User: How does this 63-residue minibinder sit on its target, an isochorismatase-like domain-containing protein from Gammaproteobacteria?

Target: MDVLLVVDMQQGPISNSDKYDAAGVVERINLLSQQVRNNGGKVIFIQHDGTAEEQLSAHSDGWQILKALRQSDQDSTVRKTTNDAFHNTQLSLMLSRIGASRLIFCGWATDFCVDTSIRAAISRDYQVCVAADCHTVSDREHLSAEQIITHHNWVWSQMLSSSGPPQVIPQAEIY

Starting design: MIWDLELLRDMTPEERREHRAPALTVARSILETGLLPGRTDPASRVTEEEIAEAREGIAILDA

Modelled complex:
């Protein structure tokens, strides 16, 4: 079974409009999530509990899953407090119970929670797919958001994994 | 919800060996501090419903 992990796509961080192509990324995540459901897969939203400064205090408006993302009653949510979606969460147990074989990653931030969770999945021997145009980040002091996204897509495509290198492909090419 | 309590209740012995300790860490943090592990911001306090769930989680994990 394919499982889409939608990482940290929440009102506060995403509505600030400083994330590279955020509107396009949201549109493609909505297409991808529906493709996953239509192909008998599961969608899991990873929801980060952060700080008030981040606009991610639990139960605050900023903490809510982004309203522009289309959710289904069949979808699940997993809360986390670190960059790693597996650490101190039910994600691993949930994936085992639903018979997950391939994990598809999208969301925010490319170089933090998305990257950390991809690497954690690789270490857990999952087959990994990254939706190459479905993750985003802001500019960093020394790198543009576009450079960060391009570089991470390349790194992930080269990583050694027990299930072969991660597939890093555009949303439209996954099905 | 922080947890699906039925996932905890239905753990096999193998699943308990892997998942019990992390789940206890989360539940105890909620009960002792009102926060998830590693959080210190009072604005991130869990709800009363989440505290009740943590109490139920402890009972399942200790069984």
């Amino acid at each position: 079974m394919d499982v889409l992990l939608v990482v940290d796509m929440q009102q506060g961080p995403i509505s600030n409009s400083d994330k590279y192509d955020a509107a396009g990324v949201v549109e493609r995540i909505n297409l991808l999530s529906q493709q996953v459901r239509n192909n008998g897969g599961k969608v899991i939203f990873i929801q980060h509990d952060g700080t008030a400064e981040e606009q991610l205090s639990a139960h605050s408006d900023g903490w809510q899953i982004l309203k522009a993302l289309r959710q289904s009653d069949q979808d699940s949510t997993v809360r986390k407090t670190t960059n790693d979606a597996f650490h101190n969460t039910q994600l691993s147990l949930m994936l085992s119970r639903i018979g997950a074989s391939r994990l598809i990653f999208c969301g925010w931030a490319t170089d933090f929670c998305v990257d950390t969770s991809i690497r954690a999945a690789i270490s857990r021997d999952y087959q990994v797919c990254v939706a190459a145009d479905c993750h985003t980040v802001s500019d960093r002091e020394h790198l543009s958001a576009e450079q960060i996204i391009t570089h991470h897509n390349w790194v992930w495509s080269q990583m050694l994994s027990s299930s072969g290198p991660p597939q890093v492909i555009p949303q439209a090419e996954i099905y | 919800m922080i947890w699906d309590l039925e996932l905890l209740r239905d753990m096999t012995p193998e699943e308990r060996r892997e998942h019990r300790a992390p789940a206890l860490t989360v539940a105890r943090s909620i009960l002792e501090t009102g926060l998830l592990p590693g959080r210190t911001d009072p604005a991130s306090r869990v709800t009363e419903e989440e505290i009740a769930e943590a109490r139920e989680g402890i009972a399942i994990l200790d069984a």

Advisor: Every structure and outcome here is a computed view of the interface, not a laboratory measurement. The binder covers two patches. At a target helix, binder W3, L7, M11, E15 and H19 lie along the stretch from Q90 to R97, and E15 forms a salt bridge with target R97. At the target's loops, binder R39, D41 and S44 hydrogen-bond to the backbone. Nearby, binder E50 pairs with target H59 and R79.

User: Does W3L+E18T+A43N push predicted affinity up or down?

Advisor: Neither direction, it seems, so the start remains the current lead. Binder W3 rests against target Q90, which the smaller leucine only grazes. Binder position 18 has no stable contact either way, position 43 stays peripheral, and I2 picks up target R79.

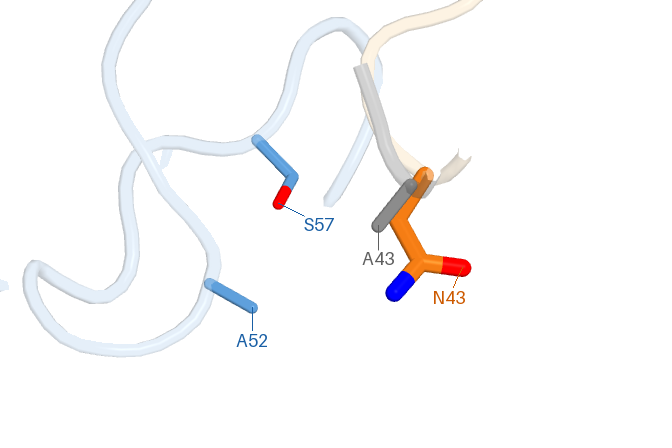
Binder edit A43N near target A52 and S57, with the old side chain gray, the new one orange and target residues blue. In every panel, a dashed line is a polar contact in that particular model; some don't hold up in repeat predictions, and the text doesn't count them.

User: Is the S44H mutant predicted to gain or lose affinity?

Advisor: Likely to lose it. The binder's loop serine hydrogen-bonds to the backbone of target G50, whereas histidine leans on target T51. Binder L7 also loses target M94. A small hydroxyl probably fits this spot better than a ring.

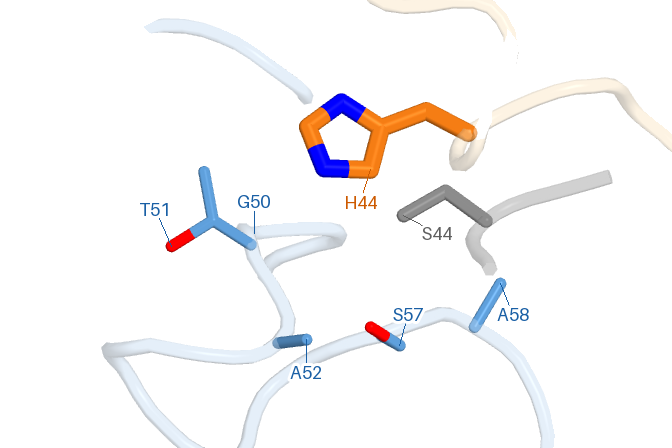
Binder edit S44H beside target G50, T51 and A52.

User: Up, down, or flat: how does L7R+D41N+A43G affect predicted binding?

Advisor: Sharply down, with no reliable placement of the binder. Its L7 had nestled against target L93, M94 and R97, and its D41 had bonded to the backbone of target A52, while A43 was marginal. Arginine beside target R97 may be repelled, but the edits cannot be separated.

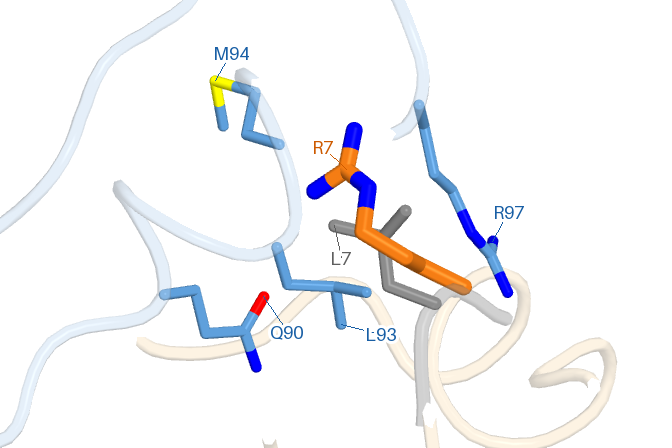
Binder edit L7R among target Q90, L93, M94 and R97.

User: Up, down, or flat: modelled binding after D41K?

Advisor: Down. The binder's aspartate hydrogen-bonds to the backbone of target A52, and lysine finds no lasting partner. A likely reason is that its side chain cannot accept a bond from a backbone NH.

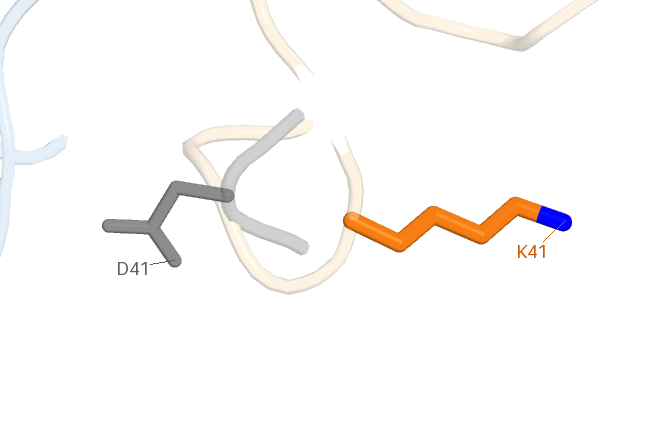
Binder edit D41K, with the old binder overlaid on the new pose and no target residue near enough to draw.

User: What is your view on whether E15K+L36Q+R39K raises or lowers predicted affinity?

Advisor: It lowers it greatly in the prediction, leaving no trustworthy pose. Binder E15 had paired with target R97, while binder L36 and R39 both met target D49 and T81. Charge reversal at 15, or losing arginine's several hydrogen-bond donors at 39, could be responsible.

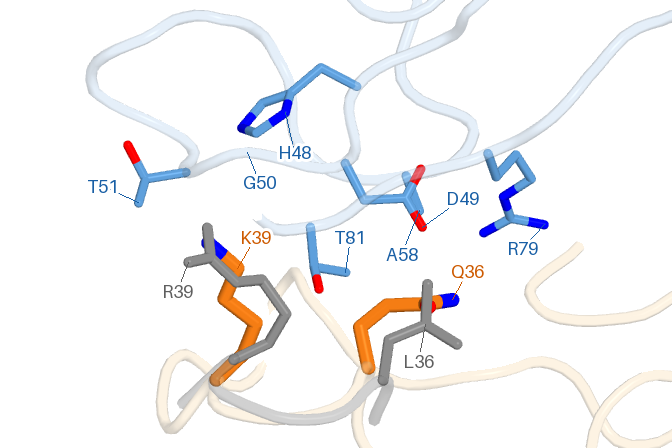
Binder edits R39K and L36Q near target D49, G50 and T81.

User: Would you expect W3R+R39H+D41H to gain or lose affinity?

Advisor: I would expect a large loss. The new contacts are too uncertain to read. The old ones joined binder W3 to target Q90, and binder R39 and D41 to the target backbone at D49, T81 and A52. Histidines may not reproduce those bonds, though none of these edits is tested alone.

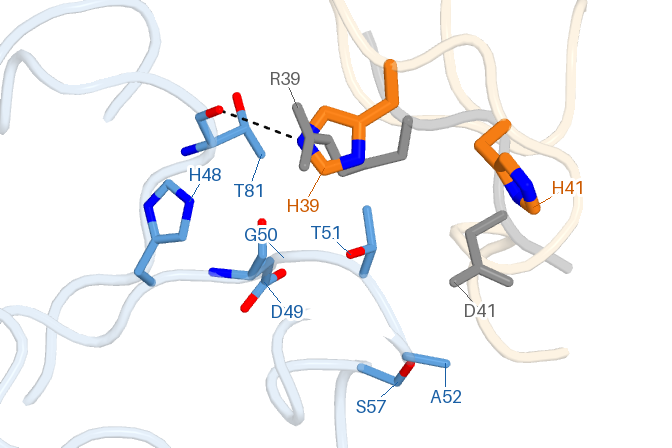
Binder edits R39H and D41H near target D49, A52 and T81.

User: Is computed binding up, down, or flat for the A21D mutant?

Advisor: Flat, and the edit is not kept. Neither residue at this site in the binder's second helix engages the target, which may be why the charge is tolerated. Binder I2 gains target R79 without evident benefit.

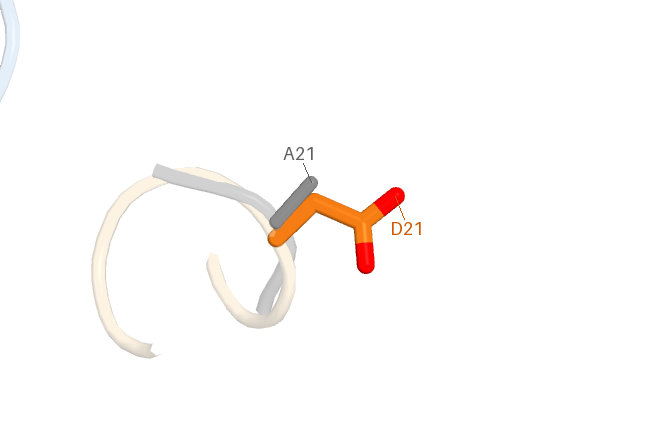
Binder edit A21D, with no target residue close enough to show.

User: Up, down, or flat: predicted binding after L8S+V26Q+S44H?

Advisor: Far down, and the binder finds no dependable position. Its V26 had rested on target N88, its L8 had brushed target Q90, and its S44 had bonded to target G50. S44H is unfavorable alone, and replacing two hydrophobic side chains may add to the damage.

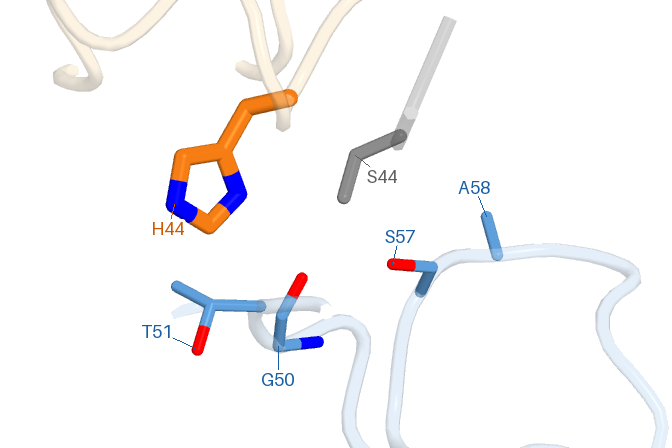
Binder edit S44H near target G50, T51, S57 and A58.

User: Does D10G move predicted affinity up or down?

Advisor: Neither, it seems, so the start is still the current lead. This position in the binder's first helix keeps its hydrogen bond to target R97. The bond uses the binder's backbone, which glycine also supplies, suggesting that the aspartate side chain contributes little.

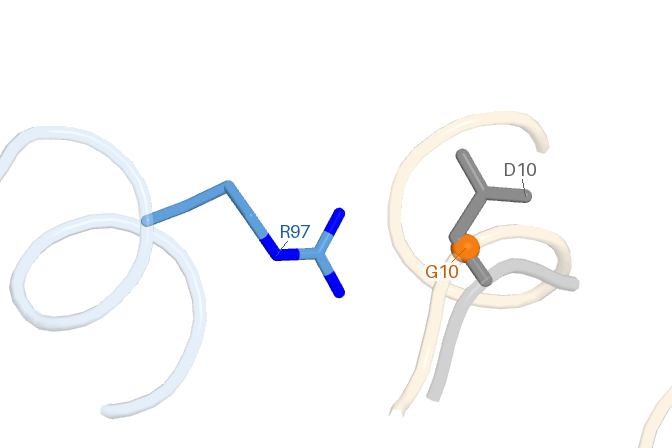
Binder edit D10G beside target R97.

User: Is E18R+A21P+L36Q expected to gain or lose affinity?

Advisor: Likely to gain, and it becomes the current lead. Binder L36 lay against target D49 and T81, while glutamine keeps D49 and hydrogen-bonds to the backbone of target G50. Binder positions 18 and 21 still lack stable contacts. Elsewhere, binder I2 gains target R79 and binder W3 gains target N88, but binder L7 loses target M94 and R97. Glutamine plausibly suits the polar loop, though the credit belongs to the set.

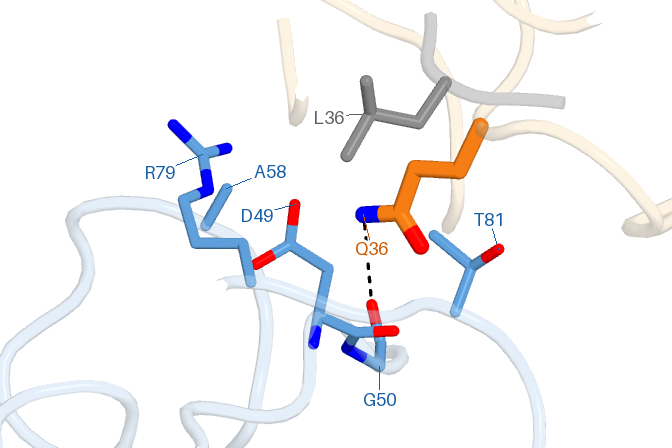
Binder edit L36Q near target D49, G50 and T81.

User: Up, down, or flat: what does H19F+R39S+D41Q do to modelled binding?

Advisor: Steeply down, with no credible docked arrangement. In the current lead, binder H19 lies on target S92 and L93, binder R39 forms a salt bridge with target E54, and binder D41 skims target T51. Serine cannot make that bridge, which may be part of the cause.

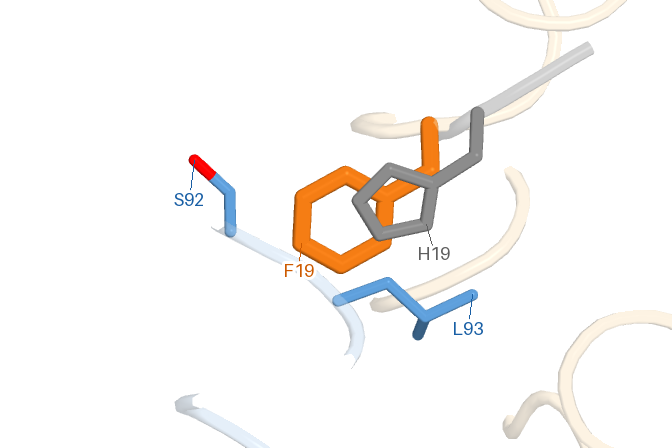
Binder edit H19F beside target S92 and L93.

User: Predicted binding after A27L: up, down, or flat?

Advisor: Down. Neither residue holds a target contact from this site in the binder's second helix. Binder Q36 loses its bond to target G50, although binder E50 also escapes the like charge of target D49. The effect seems indirect.

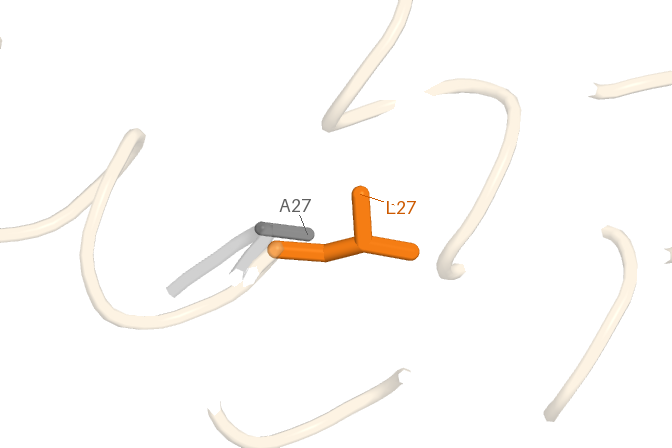
Binder edit A27L, with no target residue within drawing range.

User: Would L35F+I58V+D62N push predicted affinity up or down?

Advisor: Up, and all three edits join the current lead. None of these positions has a steady target partner before or after. Binder L7 recovers target M94 and R97, while binder W3 releases target N88 and T89. The binder may settle differently, but the contacts single out no edit.

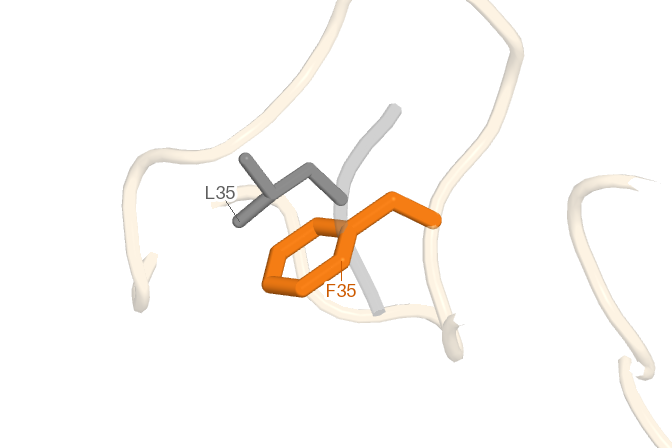
Binder edit L35F, with no target residue near enough to draw.

User: Should E50Q gain or lose affinity?

Advisor: It is predicted to lose. From the binder's third helix, glutamate hydrogen-bonds to target H59 and forms a salt bridge with target R79. Glutamine, similar in size but neutral, holds neither, which suggests the charge matters. Binder L7 also loses target M94 and R97 as binder W3 regains target N88 and T89.

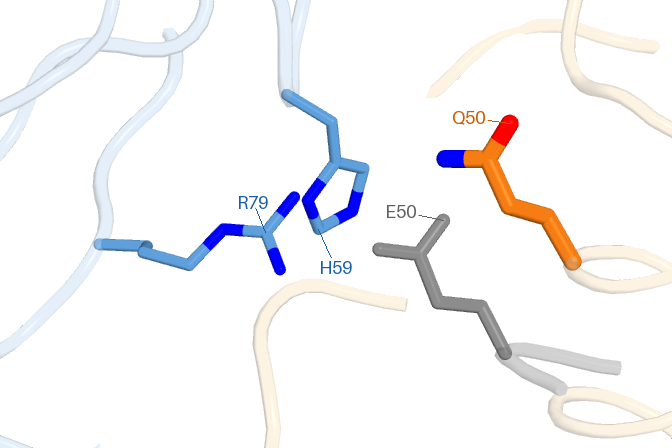
Binder edit E50Q beside target H59 and R79.

User: Up, down, or flat: how does P21A affect computed binding?

Advisor: Up, so the original alanine returns in the current lead. Neither residue engages the target, and the only added contact is binder W3 on target T89, which explains little. The proline may have been a passenger in the earlier gain.

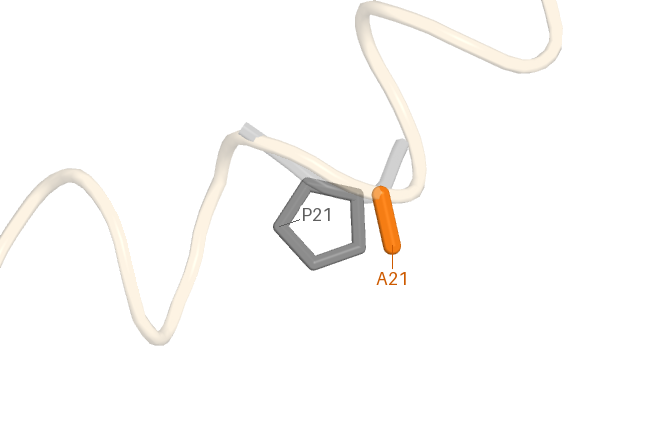
Binder edit P21A, with no target residue close enough to show.

User: Up, down, or flat: predicted binding after A27L on this lead?

Advisor: Up, and it is kept. Binder position 27 still has no stable target contact, but binder P22 now meets target N88, and binder E50 presses against target H59. The same edit was unfavorable earlier, so its effect apparently depends on the changes made since at binder positions 21, 35, 58 and 62.

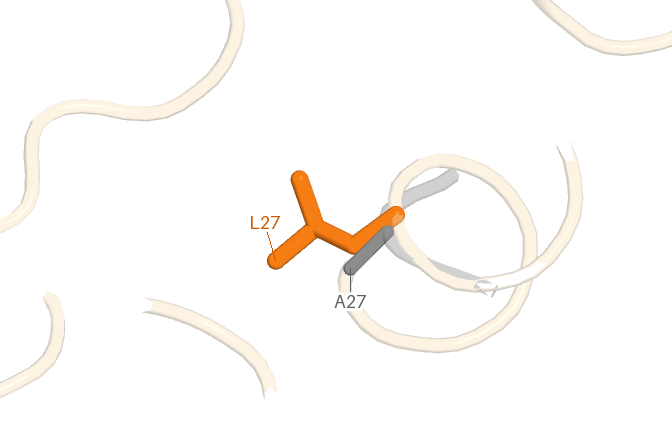
Binder edit A27L, with no target residue near enough to appear.

User: Which design comes out best, and what does this target want?

Advisor: The best carries E18R+A27L+L35F+L36Q+I58V+D62N. Its modelled interface is confident, and it is predicted to bind far better than the start.

Final design: MIWDLELLRDMTPEERRRHRAPALTVLRSILETGFQPGRTDPASRVTEEEIAEAREGVAILNA

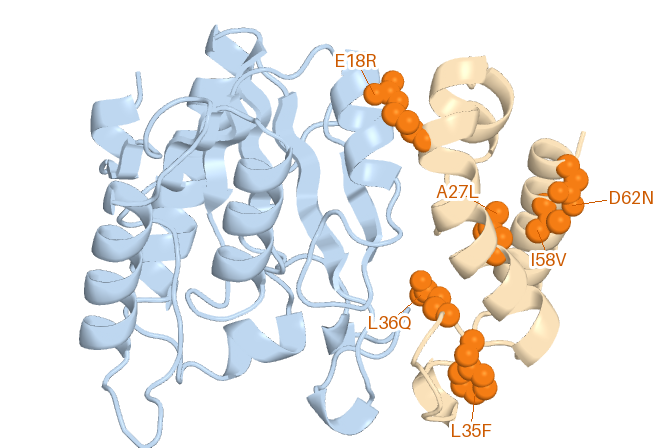
The whole final complex, with the target pale blue, the binder pale orange and side chains that differ from the start as orange spheres.

At the target's loops, the predictions favor precise polar partners: a small hydroxyl at binder position 44 for target G50, an acceptor at 41 for target A52, and a negative charge at 50 for target H59 and R79. Single edits support each. Binder R39 and Q36, both meeting target D49 and T81, have support only from combined edits.

Along the target helix, the favored design keeps hydrophobic binder L7 and M11, the H19 ring, and acidic E15 opposite target R97, with binder P22 and V26 on nearby target N88. None of these is tested alone.

The predictions argue against histidine at binder position 44, lysine at 41, neutralizing 50 and, less certainly, positive charge facing target R97. Positions without direct contacts can also help, but need judging afresh in each new background.